A protein surface that mixes small nonpolar side chains with scattered charges poses a double problem: a binder must fit closely enough to exclude water, yet leave no buried polar group without a partner. The site on the acetyltransferase YpeA from Pseudomonadota, formed by helices, strands and loops, was such a surface.

The target sequence: MIEIVDVDLSRPGHAQAVPALIAAYARDDMGGGKALPEEVIAVLAQRLRERPDYFGVLAFDGSMPVGLINCFEGFSTFLARPLVNIHDVYVAPGYRGQALARRMLDRVEQVARQHGCAKLTLEVLEGNAAALASYSKFGFDSYALDPQNGRAMFWQKVL

The starting design, an 83-residue minibinder: MKKTVPFPVKLPSKNPDTGNQAVVEAEVEAENEEELKEKLKELAEEQEEEAKKEGFNAILMIPKVESTPEGVKAIAEIFLYKE

Folding the sequences together gives this model.
């Protein structure tokens, strides 16, 4: 039986599992297919533990961590309410197609509602048809303030 | 594929808030991914039981699964720790 739990980075098992699952995600084709630098992996759990806006969800098959969602709380100025941004959604290859991502997303939604959040947000690649279908089924949709002005885009500037 | 992973004599510290931790590795081979998954679950259960005898918890992580000419292989990392 797969158990869904909240991440608690004060626990050594969770502090080990979260970076390991992110490293696995980065090597996965949908995560970029490229190993993360060792220095990032080494500090990730400590850095996340220091963030007051972080929470996460882990899935365990017995003592094996097989799924992870990392989240950060944000704020909607138009609603004057918090929101939860879902940063990473990962399910190990042997566990896909079993509604595990949905079970983890259900827990994220529950936590967000308990915190008074107005919405959940995420970024998804438009070329990732499987993720788009899964998130749409869960109730996500693309964002537009006024559809006549188009959809919101996510942009970056490297510093 | 049966392997007893010994409890390490020297434990590295990765978390300054906790004491004893160790990482051990086990190679697991199978004919296909479903068999590999079953063997990894058995290994995880075995290692959890053995660690408990010494007052430790265990989690099993699989950094990568590789194809081989005869099937599949994984290097399982077993993290032993005390709460």
């Amino acid at each position: 039986m797969i158990e869904i739990v909240d991440v608690d980075l004060s626990r050594p098992g969770h502090a080990q599992a979260v970076p390991a699952l992110i490293a696995a995600y980065a090597r996965d084709d949908m995560g970029g297919g490229k190993a993360l630098p060792e220095e990032v992996i080494a500090v990730l759990a400590q850095r996340l533990r220091e963030r007051p806006d972080y929470f996460g969800v882990l899935a365990f098959d017995g003592s094996m961590p097989v799924g992870l969602i990392n989240c950060f709380e944000g704020f909607s100025t138009f609603l004057a309410r918090p929101l939860v941004n879902i940063h990473d959604v990962y399910v190990a290859p042997g566990y896909r197609g079993q509604a595990l991502a949905r079970r983890m997303l259900d827990r994220v939604e529950q936590v967000a509602r308990q915190h008074g959040c107005a919405k959940l947000t995420l970024e998804v690649l438009e070329g990732n048809a499987a993720a788009l279908a899964s998130y749409s089924k869960f109730g996500f949709d693309s964002y537009a303030l006024d559809p006549q002005n188009g959809r919101a885009m996510f942009w970056q500037k490297v510093l | 594929m049966k392997k007893t992973v010994p409890f390490p004599v020297k434990l590295p510290s990765k978390n300054p808030d906790t004491g004893n931790q160790a990482v051990v590795e086990a190679e697991v081979e199978a004919e296909n991914e479903e068999e590999l998954k079953e063997k990894l679950k058995e290994l995880a259960e075995e290692q959890e039981e053995e660690a408990k005898k010494e007052g430790f918890n265990a989690i099993l992580m699989i950094p990568k699964v590789e194809s081989t000419p005869e099937g599949v292989k994984a290097i399982a990392e077993i993290f032993l720790y005390k709460e």

At the outset, the binder's first helix lay against target Asp61, Met64, Gly94 and Tyr95, while its third strand met target Pro12, Gly13 and Gln16. All structures and binding outcomes here were computed, and none was measured. Each variant was made from the baseline, the best design up to that point, and compared with it.

The variant K41D/A44Q/Y81T altered binder Lys41, which formed a salt bridge with target Asp61; Ala44, which grazed target Ser63; and Tyr81, which rested on target Pro12 and Gly13. Predicted binding was greatly reduced, and no reliable bound arrangement emerged. Facing one carboxylate with another probably created repulsion, although the other edits may have contributed.

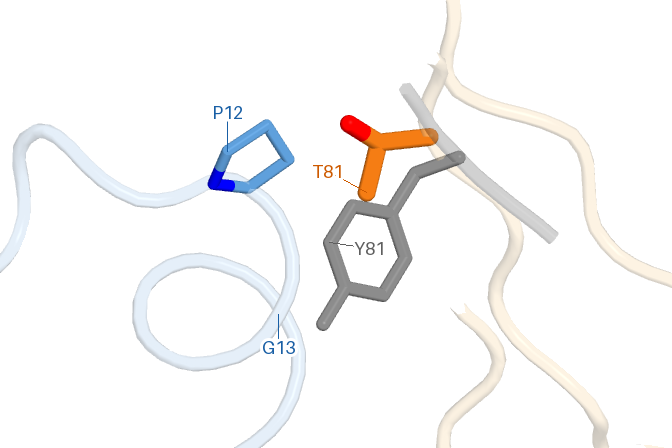
Y81T near target Pro12 and Gly13, with the old side chain gray, the new one orange and target residues blue. Throughout, dashed lines are the polar contacts of just the one model drawn; the discussion ignores those that don't recur across predictions.

In K41R/F79W, the same lysine was replaced along with binder Phe79, which lay against target Gln16. The pair was predicted to strengthen binding and became the baseline. Binder Arg41 kept the salt bridge and also packed against target Asp61, while Trp79 reached target Ala20, Ala23 and Ile41. The binder shifted, bringing its Ile59 onto target Gln16 and Ala17 and letting its Lys37 hydrogen-bond to target Gln98. The broad indole plausibly covered the small alanines better than a phenyl ring could.

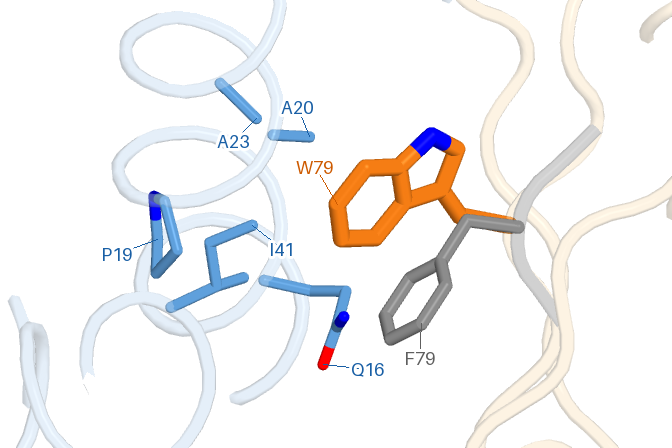
F79W, with the old binder overlaid on the new pose, among target Gln16, Ala20, Ala23 and Ile41.

Q21E/K37E changed two hydrogen-bonding residues of the binder. Gln21 bonded to target Gln16, and Lys37 bonded to target Gln98 and the Gly94 backbone while lying along Tyr95. The result was computed to be highly unfavorable, with no dependable model of the complex. Glutamate normally cannot donate a hydrogen bond to a backbone carbonyl, which may explain part of the loss.

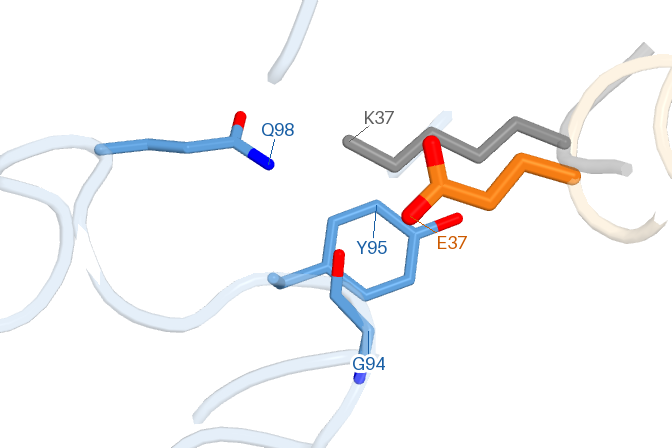
K37E beside target Gly94, Tyr95 and Gln98.

On the binder's second strand, L60F/V65T replaced Leu60, which touched target Met64, and Val65, which touched target Pro93. Predicted binding fell sharply. Both new residues kept those partners, so the contacts alone did not explain the drop.

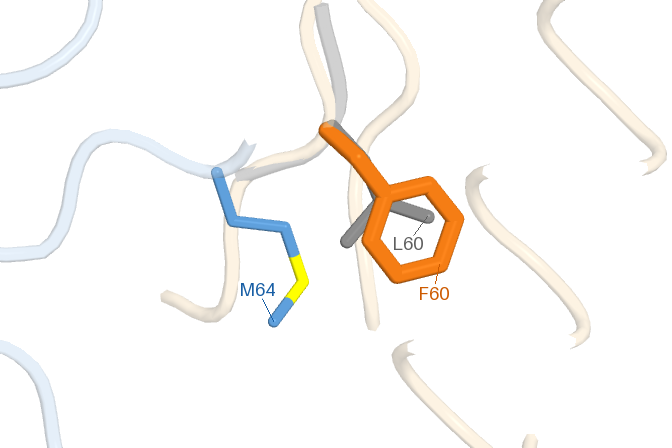
L60F next to target Met64.

V65A/E83L revisited the valine on target Pro93 and changed binder Glu83, which only brushed target Pro12. These edits were predicted to weaken binding. Binder Ala65 still met the proline, Leu83 found no steady partner, and Lys37 lost its hydrogen bond to target Gly94. A smaller side chain at 65 may have supported this edge of the interface less well.

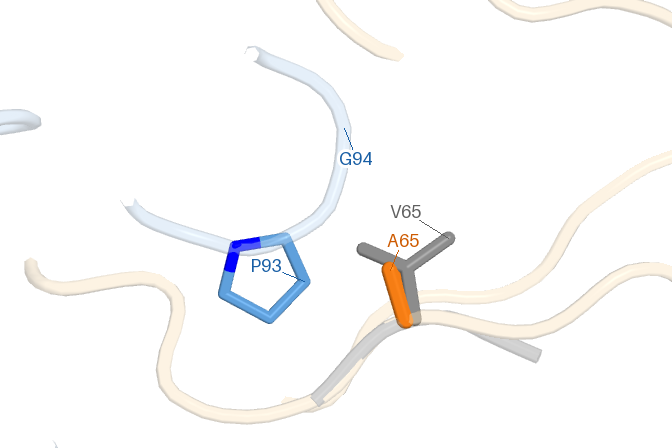
V65A near target Pro93 and Gly94.

R41I/M61Y/I62M involved binder Arg41, paired with target Asp61; Met61, set against target Ala20, Leu21 and Pro65; and Ile62, against target Met64 and Tyr95. Predicted binding was much reduced, and the binder could not be placed with confidence. Isoleucine could not preserve the salt bridge, and tyrosine may have been too bulky for the methionine's space.

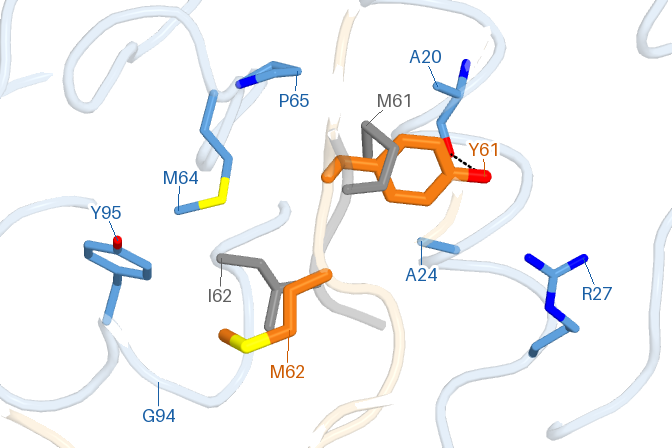
I62M and M61Y amid target Ala20, Ala24, Arg27, Met64, Pro65 and Tyr95.

R41F/L60F/E83W put aromatic rings in place of binder Arg41, Leu60 and Glu83, the respective neighbors of target Asp61, Met64 and, marginally, Pro12. The combination was computed to be strongly unfavorable and gave no trustworthy pose. It repeated two earlier features, loss of positive charge at 41 and phenylalanine at 60, and either could have been responsible.

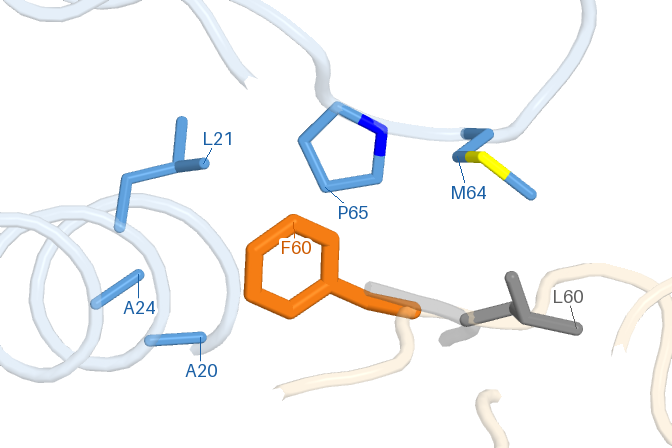
L60F with target Ala20, Leu21, Ala24, Met64 and Pro65.

In D17V/K37H/Y81W, binder Asp17 had no steady contact, Lys37 engaged target Gly94, Tyr95 and Gln98, and Tyr81 covered target Pro12 and Gln16. Predicted binding was essentially unchanged, so the baseline stood. Binder Val17 remained free, His37 kept the target's Gly94 and Tyr95 but not Gln98, and Trp81 added target Gly13. Binder Met61 lost target Pro65. Retaining a donor at 37 and a ring at 81 apparently preserved what mattered.

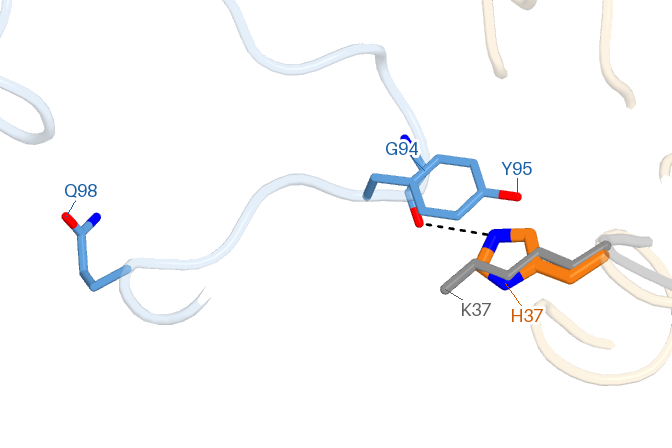
K37H beside target Gly94, Tyr95 and Gln98.

M61V/W79F shrank binder Met61, on target Ala20, Leu21 and Pro65, and Trp79, on target Ala20, Ala23 and Ile41. Predicted binding was reduced. The pose shifted: binder Val61 moved to target Ser63 and Met64, forming a backbone hydrogen bond with the serine, and Phe79 returned to target Gln16. Binder Leu60 gained contacts, while Lys37, Ala44 and Ile59 lost some. Both edited positions had left Ala20, suggesting that covering this part of the target helix mattered.

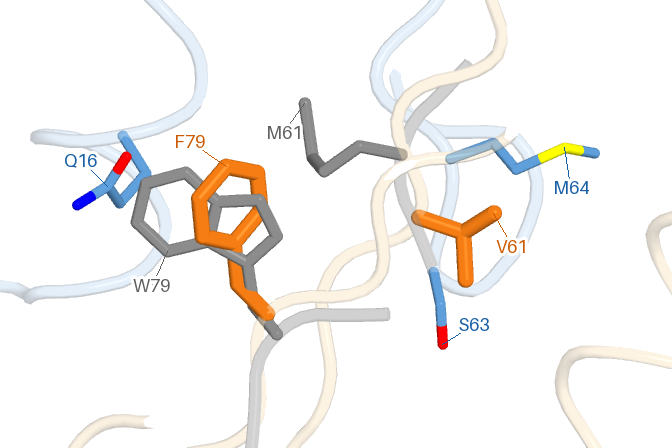
M61V and W79F, with the old binder overlaid on the new pose, near target Gln16, Ser63 and Met64.

Q21Y/K37R/I62V replaced binder Gln21, bonded to target Gln16; Lys37, at target Gly94, Tyr95 and Gln98; and Ile62, on target Met64 and Tyr95. Predicted binding improved, and all three edits were carried forward. Binder Tyr21 settled on target Ile41 and Ala42, Arg37 held target Gly94 and Tyr95, and Val62 only skimmed target Tyr90, Ala92 and Pro93. Binder Met61 traded target Pro65 for Ala24. The tyrosine's new nonpolar contact was a plausible source of the gain, though it was not tested alone.

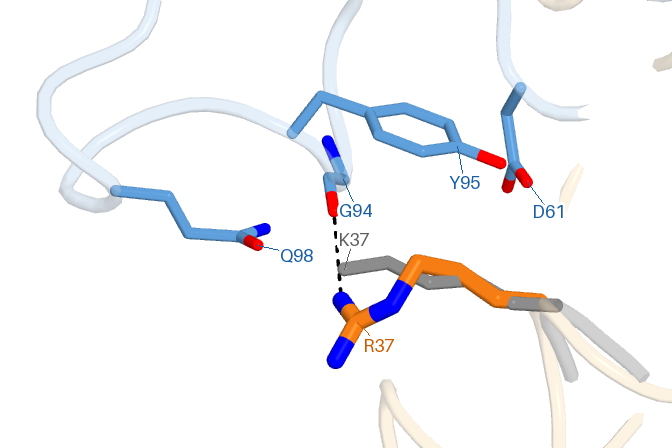
K37R among target Asp61, Gly94, Tyr95 and Gln98.

T18I/R41K/I59V changed binder Thr18, which touched target Ala15 and hydrogen-bonded to Gln16; Arg41, the partner of target Asp61; and Ile59, on target Gln16, Ala17 and Pro65. The set was predicted to weaken binding substantially. Binder Lys41 kept the salt bridge, but Ile18 made no lasting contact, Val59 fell short of target Ala17, and Tyr21 lost target Ala42. Several small losses may have added up.

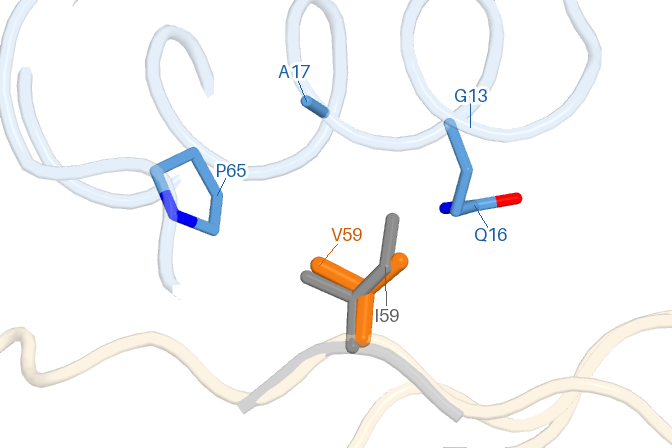
I59V near target Gly13, Gln16, Ala17 and Pro65.

Before the edits G19K/M61I/P63E, binder Gly19 had no steady partner, Met61 lay on target Ala20 and Ala24, and Pro63 lightly touched target Ala24, Arg27, Tyr90 and Pro93. The variant was computed to be favorable and became the baseline. Binder Lys19 formed a salt bridge with target Glu38, Glu63 formed another with target Arg27, and Ile61 fitted against target Ala20, Leu21 and Pro65. Complementary charges around a nonpolar center probably helped, even though binder Tyr21 slipped off target Ala42.

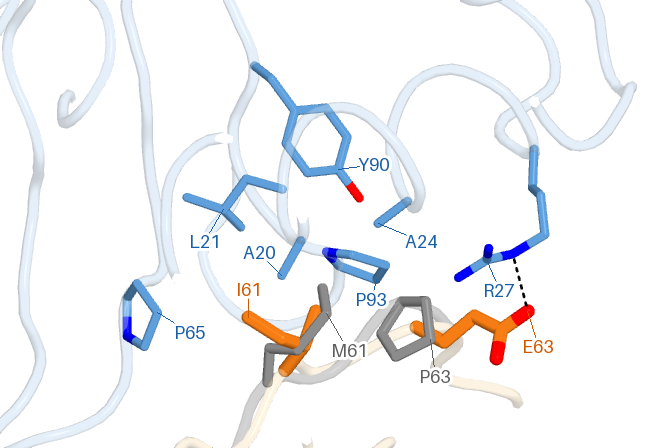
M61I and P63E with target Ala20, Leu21, Ala24, Arg27 and Pro65.

S13E/E48K/I59L altered binder Ser13, which had no regular contact; Glu48, which grazed target Ser63; and Ile59, on target Gln16, Ala17 and Pro65. Predicted binding stayed about level, and the baseline was retained. Each new residue behaved like its predecessor, and binder Glu45 gained a hydrogen bond to target Ser63. Leucine seemed to fill the isoleucine's space adequately.

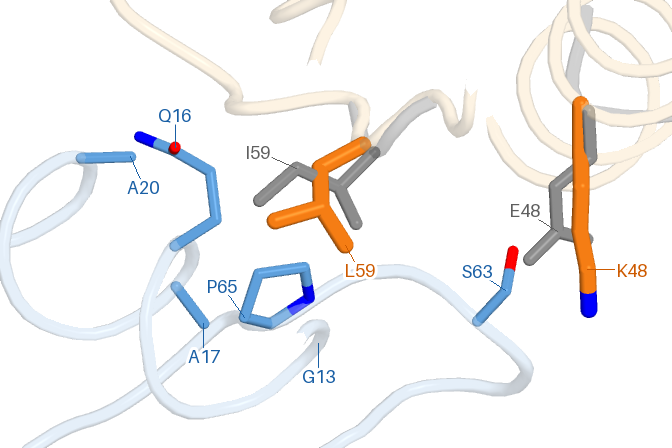
I59L and E48K near target Gln16, Ala17, Ser63 and Pro65.

K19E/Y81D/E83K changed binder Lys19, paired with target Glu38; Tyr81, on target Pro12 and Gln16; and Glu83, just touching target Pro12. Predicted binding declined. The salt bridge vanished, binder Asp81 kept only target Gln16, and Lys83 had no steady contact. New backbone hydrogen bonds from binder Asn57 and Trp79 to target Gln16 apparently did not offset losing the charge pair and the ring on proline.

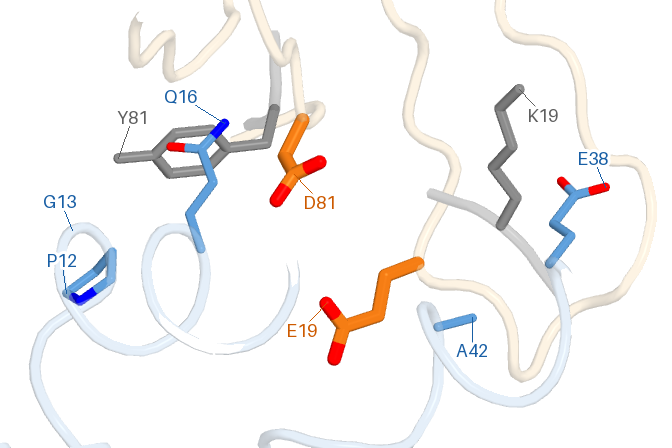
Y81D and K19E with target Pro12, Gly13, Gln16 and Glu38.

I59K/K64R replaced binder Ile59, nestled among target Gln16, Ala17 and Pro65, and Lys64, at the fringe of target Pro93. The pair was computed to be very unfavorable, leaving no credible bound structure. Because K64R was conservative and peripheral, the likelier cause was the charge introduced into the largely nonpolar surroundings of position 59.

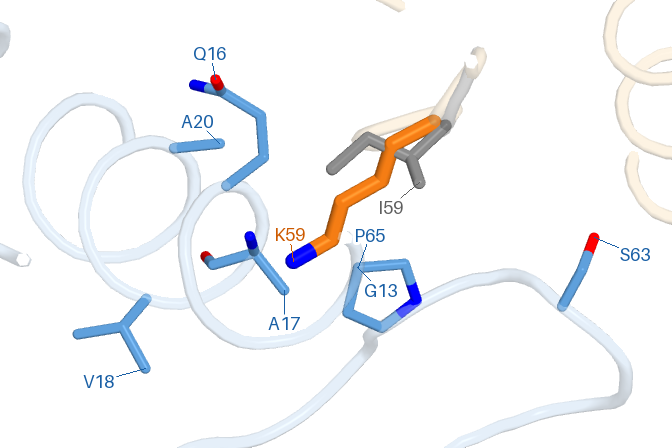
I59K, overlaid on the earlier pose, among target Gln16, Ala17, Ala20 and Pro65.

The best design overall thus combined K41R/F79W, Q21Y/K37R/I62V and G19K/M61I/P63E. Its interface was modelled with confidence, and its predicted binding was greatly improved over the start.

The final sequence: MKKTVPFPVKLPSKNPDTKNYAVVEAEVEAENEEELREKLRELAEEQEEEAKKEGFNAILIVEKVESTPEGVKAIAEIWLYKE

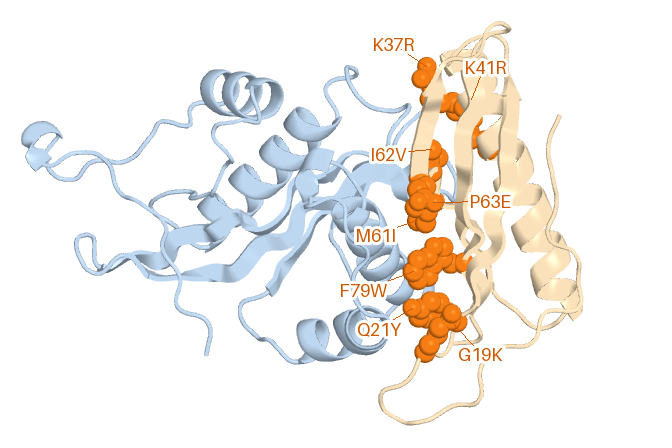
The final complex, with the target pale blue, the binder pale orange and side chains that differ from the start as orange spheres.

Although edits were always tested in groups, the predictions favored a nonpolar center: isoleucine or leucine at binder position 59, isoleucine at 61 and tryptophan at 79, together covering the target's Gln16 to Ala23 helix face and Pro65. They also favored binder Leu60 on target Met64, Val65 on target Pro93, and aromatic rings at 21 and 81 against target Ile41 and Pro12. Around this center, the preferred design offered a hydrogen-bond donor at 37 for the target's Gly94 backbone, arginine at 41 for target Asp61, lysine at 19 for target Glu38, and glutamates at 63 and 77 for target Arg27. The predictions argued against acidic residues at binder positions 19, 37 or 41, loss of the positive charge at 41, lysine at 59, phenylalanine at 60, and smaller side chains at 59, 61, 65, 79 or 81.